# Side-chain replacements in a minibinder against a barstar family protein

The target is a barstar family protein from Pseudomonadota.

Target sequence: MIDAIEAKGIAEECRRSGWLVIVLSEKIASKNQFFDAVRDNCPLDPPLQSNRSWDALADSLWSGLDEVDNERIVIFWPDSDRMVAAEPDAYAIATDIFEDLCASLADSNVTASRAKILLVFKIKN

Starting binder sequence: SREERRAALVFHLSALARLLIYAQGRLDALDDGEREERRQLEGMIAELEEAVAEVERRMEAVEREQ

This is the structural model for those sequences.
């Protein structure tokens, strides 16, 4: 977990280096808001039809990230402490999805083309 | 101003340092069988180290402007 000043510096450096920089919506406090933030800010294949299935989100996001040209991707998750407090079980599932994505995108036996490095930073208020 | 440029370089250096810590941590945690990820992380670390050296050179130049 990092503070907002650190996140700004890291994002600027990643942009300078040609990384794909994804910033999720602020003030995510629920499963529904997390799904909306991913839909609004992340590449998805196929697009999400609902906010109900975590498996659908994980699969769609994996495919979307695998298809981008960038080999290095960073996702910033602002205000993650809100979701921890409000819906801790949903927060845990969302966290596990990101951790699994970091591992699976880096595995050349799983990816369609090439390994990718995904970093996920949670931003503390 | 010179002060603003110095502050921007310090900010840039701190971001590079944070990325290096994360990249090195992931590299240290890899199994020997993860050759592609190892290569990607080693390349990223090398690029970050070059960026650190460049920022340090620019900071030295700013300090010499007096």
């Amino acid at each position: 977990m990092i503070d907002a000043i650190e996140a700004k510096g890291i994002a600027e450096e990643c942009r300078r280096s040609g990384w794909l920089v994804i910033v999720l919506s602020e003030k995510i406090a629920s499963k529904n808001q997390f799904f909306d933030a991913v839909r609004d800010n992340c590449p998805l294949d196929p697009p999400l039809q609902s906010n109900r299935s975590w498996d659908a989100l994980a699969d769609s996001l994996w495919s979307g990230l695998d298809e981008v040209d960038n080999e290095r991707i960073v996702i910033f998750w602002p205000d993650s402490d809100r979701m921890v407090a409000a819906e801790p079980d949903a927060y845990a599932i969302a966290t596990d999805i990101f951790e699994d994505l970091c591992a699976s995108l880096a595995d050349s036996n799983v990816t369609a083309s090439r390994a990718k490095i995904l970093l996920v930073f949670k931003i503390k208020n | 101003s010179r002060e603003e440029r110095r502050a921007a370089l310090v900010f840039h250096l701190s971001a590079l340092a944070r990325l290096l810590i994360y990249a090195q941590g992931r590299l240290d945690a890899l199994d020997d069988g993860e050759r592609e990820e190892r290569r990607q992380l080693e390349g990223m670390i090398a690029e970050l180290e070059e960026a650190v050296a460049e920022v340090e050179r620019r900071m030295e130049a700013v300090e010499r402007e007096q």

All structures and binding effects here are computed estimates that only experiments could confirm.

## R to S at position 18

In the binder's first helix, R18 forms a salt bridge with target E6 and lies against target I10. With S in its place, the variant ranks far worse than the starting design. The model finds no reliable binding arrangement, perhaps because serine has neither the charge nor the reach to pair with E6.

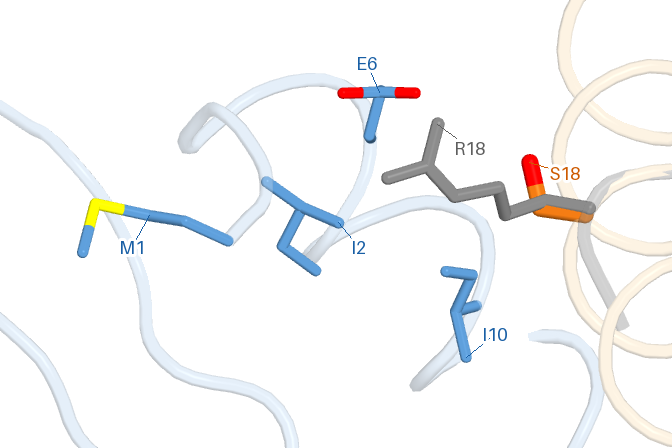
R to S at position 18, overlaid on the earlier pose, with the old side chain gray, the new one orange, and target residues including E6 and I10 blue. Only one of the repeated predictions is pictured each time, with dashes for its possible hydrogen bonds; the description keeps to bonds found in a majority of the models.

## E to R at position 56

Binder E56, in the second helix, has no lasting contact with the target. Replacing it with R makes the binder far less likely to bind, by the model, and leaves its placement uncertain. Interface contacts do not explain this result.

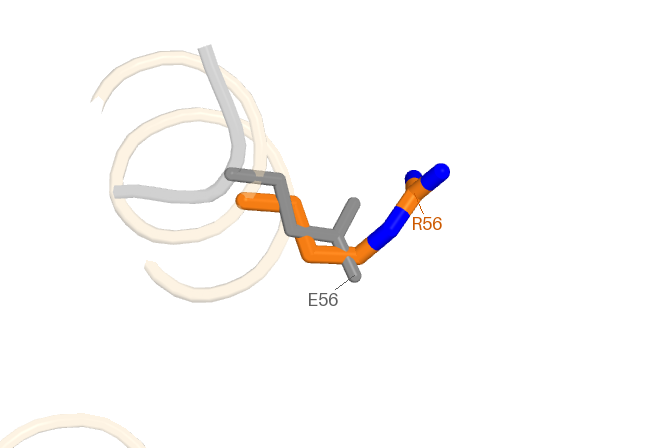
E to R at position 56, with no target residue near enough to show.

## L to F at position 19

Binder L19 sits among target I10, E13, C14 and F121, where a helix meets a strand. The F variant ranks far worse and has no dependable pose. A rigid aromatic ring may be too bulky for the space that leucine fills.

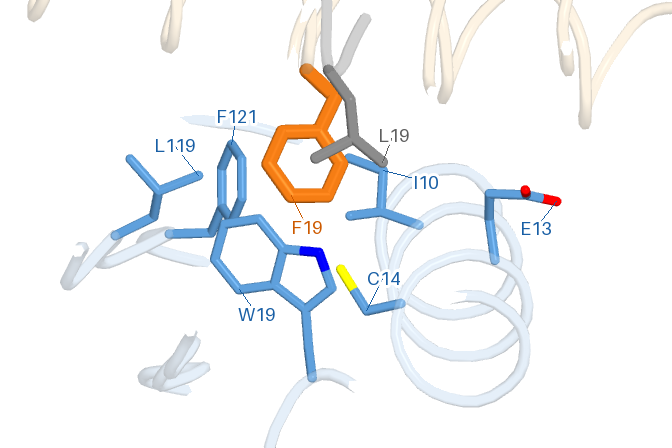
L to F at position 19, among target I10, E13, C14 and F121.

## L to E at position 19

This replacement puts E where binder L19 meets that largely nonpolar patch. By the model, binding becomes much less likely. No convincing complex emerges, plausibly because burying a carboxylate is costly, especially beside the negative charge of target E13.

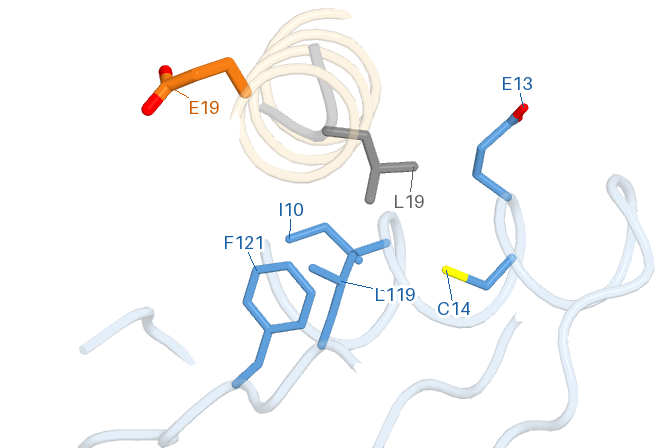
L to E at position 19, with target I10, E13, C14 and F121.

## R to P at position 18

Here P replaces binder R18, the partner of target E6 and I10. The variant ranks far worse, and the model cannot place it with confidence. Like serine, proline cannot form the salt bridge, and its lack of a backbone amide hydrogen may also disturb the helix.

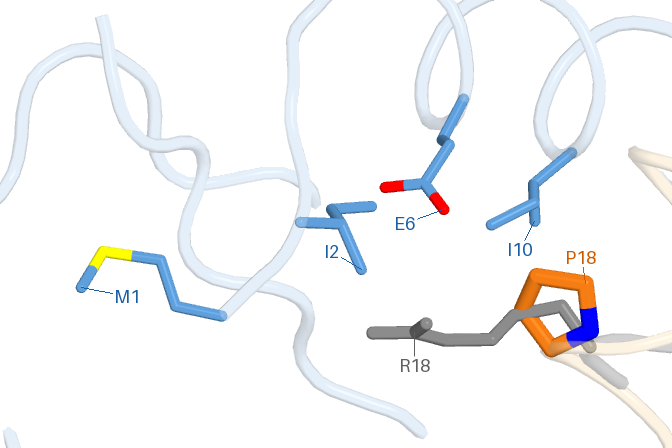
R to P at position 18, near target E6 and I10.

## L to T at position 16

Binder L16 rests against target E13, and this variant changes it to T. It ranks worse. T16 only grazes E13, and binder L19 loses contact with target E13 and C14, although binder Q40 gains a hydrogen bond to the backbone of target A115. The shorter side chain probably loosens packing along the target helix.

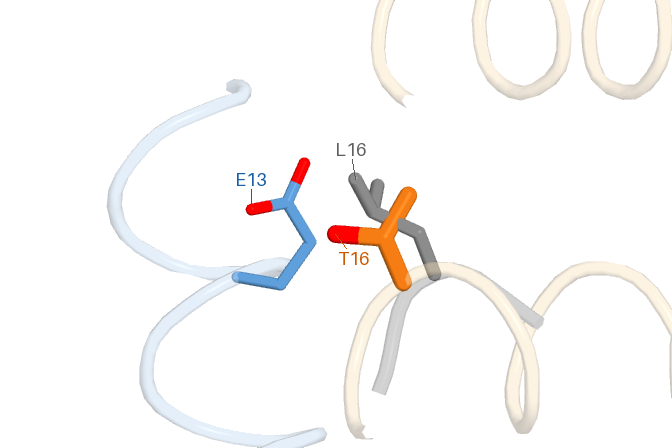
L to T at position 16, beside target E13.

## E to L at position 36

In the second helix, L replaces binder E36, which touches A115 in a target loop. The model rates this variant far less likely to bind and gives it no trustworthy pose. The site may prefer a polar side chain, but the original contact hardly explains so large an effect.

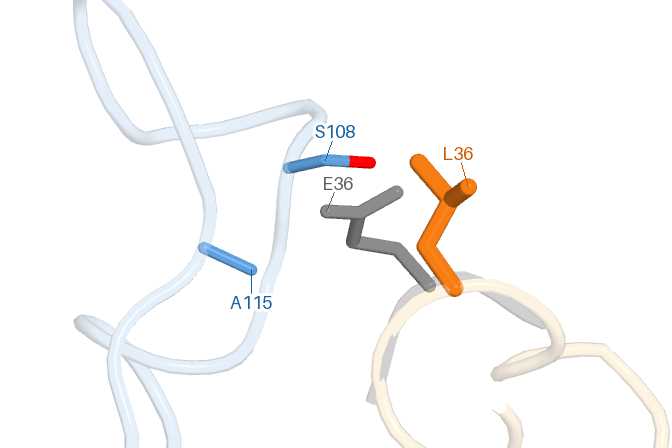
E to L at position 36, overlaid on the earlier pose near target S108 and A115.

## L to G at position 19

Changing binder L19 to G removes the side chain that meets target I10, E13, C14 and F121. The result ranks far worse, with no settled binding geometry. Glycine likely leaves a cavity and makes the helix more flexible, so too little volume appears to be a problem here, as does too much.

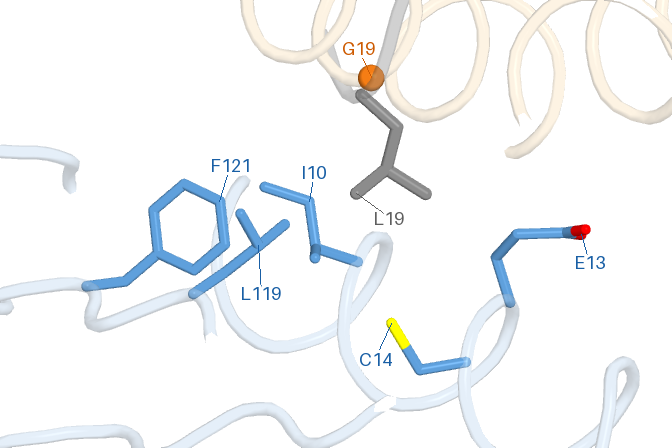
L to G at position 19, overlaid on the earlier pose with target I10, E13, C14 and F121.

## F to H at position 11

The ring of binder F11 lies over target I5 and G9. With H there, the binder is less likely to bind, by the model. H11 makes no persistent contact, and binder R26 stops touching target L119. Glycine leaves an open patch on a helix, which the larger, less polar phenyl ring probably covers better.

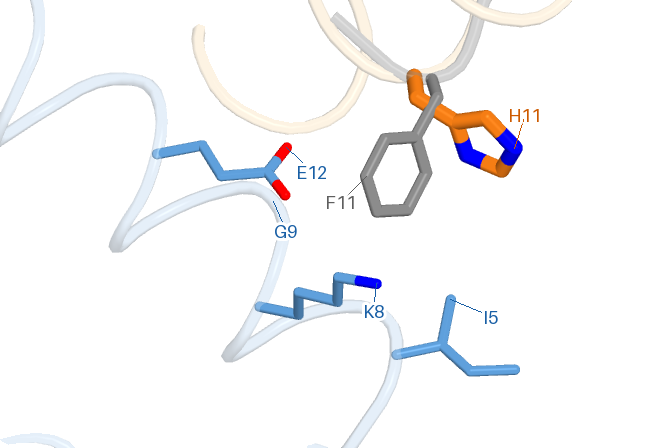
F to H at position 11, facing target I5, K8, G9 and E12.

## F to D at position 11

Next, D takes the place of binder F11 over target I5 and G9. This variant ranks worse. D11 also fails to hold a contact, supporting the inference that this patch needs a sizeable nonpolar partner.

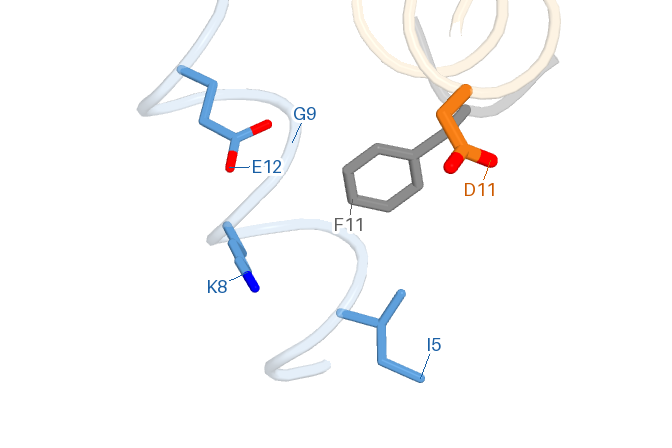
F to D at position 11, facing target I5, K8, G9 and E12.

## A to R at position 15

Binder A15 tucks its methyl group against target G9 and I10. Replacement with R makes binding far less likely, by the model. No well-defined complex is predicted, probably because the helices approach too closely to admit a long, charged side chain.

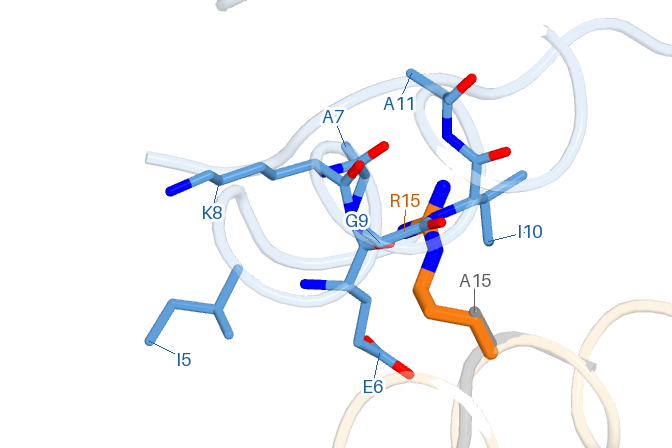
A to R at position 15, overlaid on the earlier pose beside target E6, G9 and I10.

## R to W at position 26

Binder R26 forms a hydrogen bond to the backbone of target L118 and leans on target L119. The W variant ranks worse. W26 touches target A106, I117 and L119, and binder Q40 gains a hydrogen bond to the target A115 backbone. However, the bond to L118 is gone, and binder E37 comes close to the like-charged target D107. The added packing apparently cannot repay these costs.

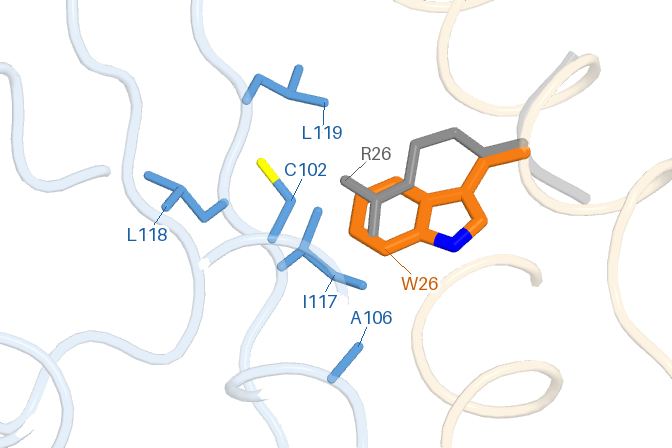
R to W at position 26, with target A106, I117, L118 and L119.

## R to V at position 26

This time V replaces binder R26 beside target L118 and L119. The variant ranks far worse, and its position on the target is uncertain. Valine's side chain cannot donate a hydrogen bond and is probably too short to compensate through packing as tryptophan partly may.

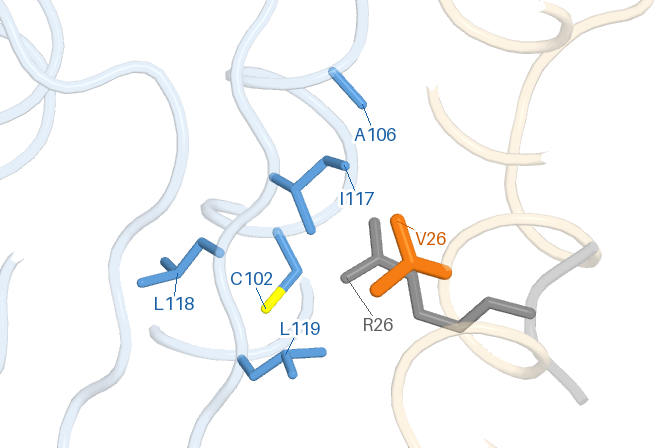
R to V at position 26, near target I117, L118 and L119.

## Y to E at position 22

Binder Y22 lies against F121 on a target strand. With E at this position, the model finds binding much less likely and offers no reliable pose. A charged carboxylate is presumably a poor partner for that nonpolar ring.

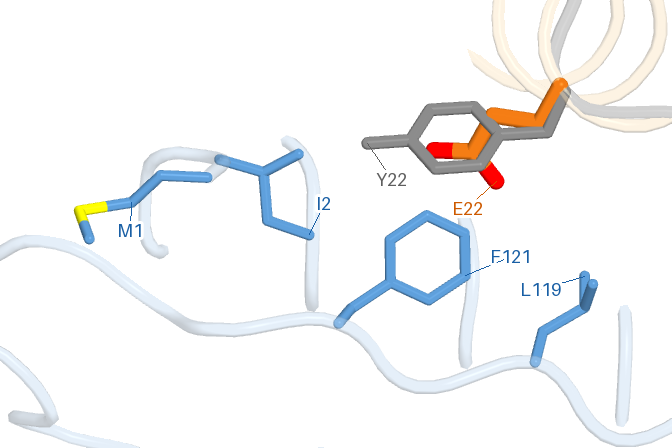
Y to E at position 22, overlaid on the earlier pose near target L119 and F121.

## Q to W at position 40

Binder Q40, which contacts target I117, becomes W. The variant ranks far worse than the starting design, which is still the best design so far. The model settles on no clear arrangement, possibly because the large indole crowds the neighboring target strand and loop.

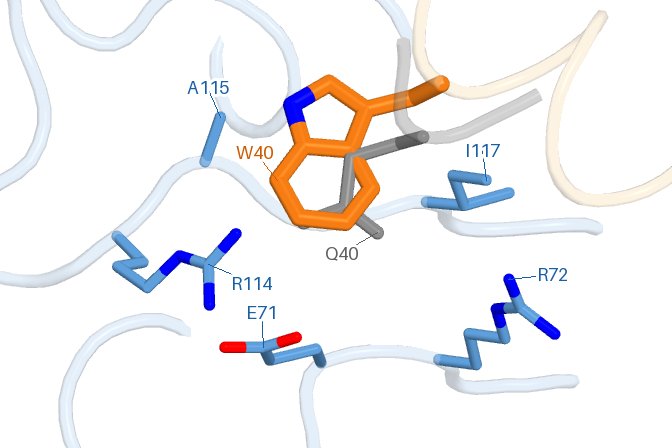
Q to W at position 40, with target E71, R72, A115 and I117.

## Y to M at position 22

Here M replaces binder Y22 against target F121. The variant ranks better and becomes the best design so far, so M22 is carried forward.

M22 keeps the F121 contact. Binder L19 now reaches target W19, while binder R26 and Q40 gain hydrogen bonds to the backbones of target C102 and A115, respectively. R26 also loses its contact with target L119. Unlike glutamate, methionine is nonpolar, and its flexibility may help the surrounding side chains settle.

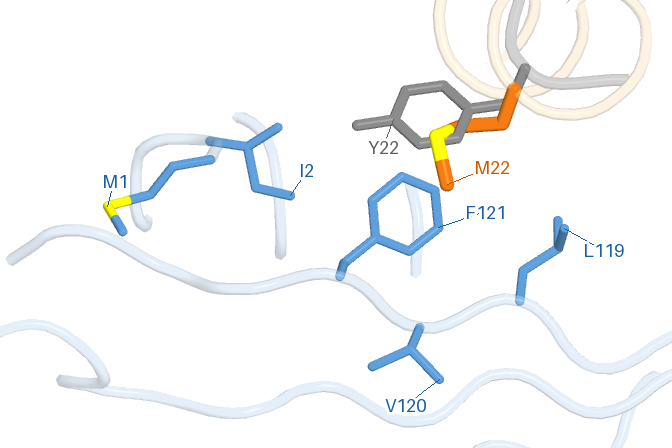
Y to M at position 22, near target L119, V120 and F121.

## R to S at position 26

In the M22 design, binder R26 forms hydrogen bonds to the backbones of target C102 and L118. Changing it to S leaves the binder far less likely to bind, by the model, with no credible pose. Serine can donate a hydrogen bond, but it probably cannot span the distance.

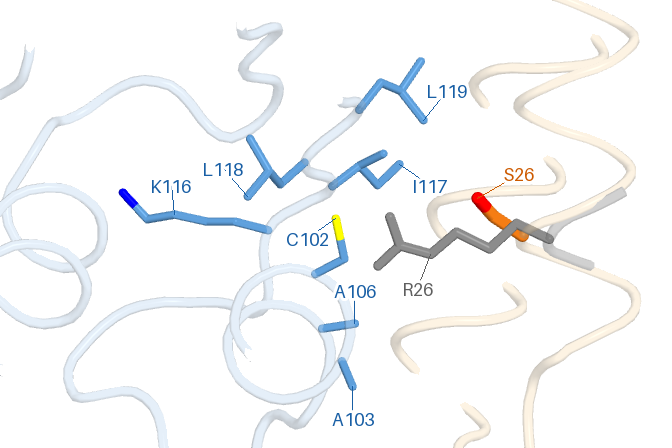
R to S at position 26, with target C102, A106, L118 and L119.

## M to I at position 44

In the best design so far, binder M44 touches target W19, R72 and I117. The I variant is more likely to bind, by the model, and I44 is kept alongside M22. It has the same partners, while binder L19 loses its contact with target W19. The contacts alone do not explain the gain, though the more rigid isoleucine may give up less freedom on binding.

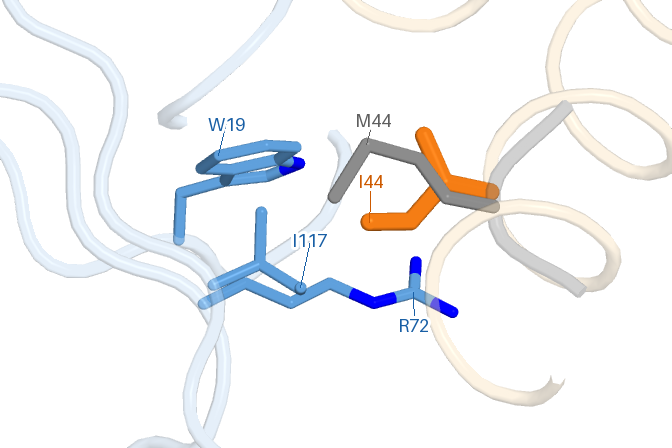
M to I at position 44, against target W19, R72 and I117.

## L to Q at position 19

With M22 and I44 in place, Q replaces binder L19 among target I10, E13, C14 and F121. This variant ranks far worse and cannot be placed reliably. Glutamine is uncharged and close to leucine in size, which suggests that polarity alone is enough to upset this site.

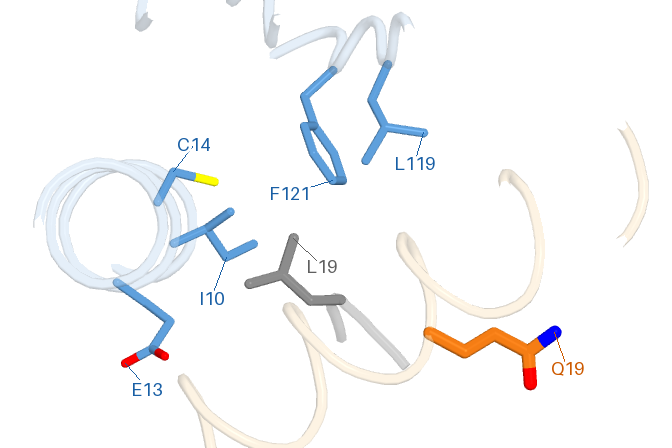
L to Q at position 19, among target I10, E13, C14 and F121.

## The resulting design and what the target wants

The best design overall combines Y to M at position 22 with M to I at position 44. It ranks far better than the starting design, and its interface is predicted with confidence.

Final binder sequence: SREERRAALVFHLSALARLLIMAQGRLDALDDGEREERRQLEGIIAELEEAVAEVERRMEAVEREQ

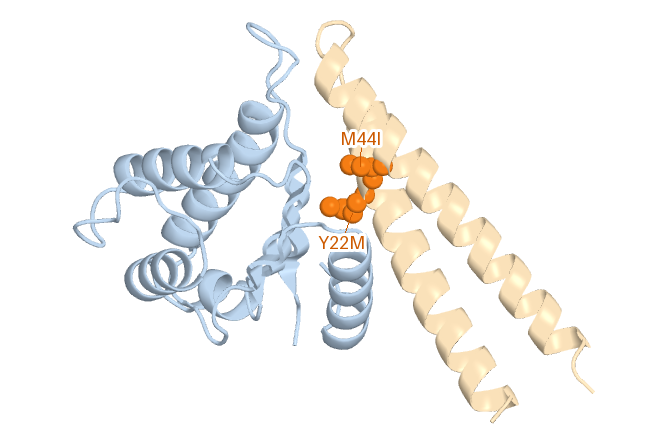
The final complex, with the target pale blue, the binder pale orange, and the changed side chains M22 and I44 as orange spheres.

The predictions favor a closely fitted nonpolar face on the binder's first helix. F11 covers target I5 and G9, small A15 fits against target G9 and I10, and L16 rests on target E13. Binder L19 fills the space around target I10, C14 and F121, where larger, smaller, charged and polar alternatives all rank far worse. At binder position 22, flexible, nonpolar M is preferred, touching target L119 and F121 in the final model.

They also favor long polar side chains around this face: binder R18 for the salt bridge to target E6, and binder R26 for the target L118 backbone. On the binder's second helix, I44 suits target W19, R72 and I117, while Q40 forms hydrogen bonds to target E71 and the A115 backbone. Binder H12, E37, L41 and E47 contact the target too, but no variant tests them.

The predictions argue against bulk at binder positions 15, 19 and 40, polar replacements at 11, 16 and 19, an acid at 22, and the loss of R18 or R26. They also favor E over L at position 36 and over R at position 56, so even a residue with little or no target contact may not be free to change.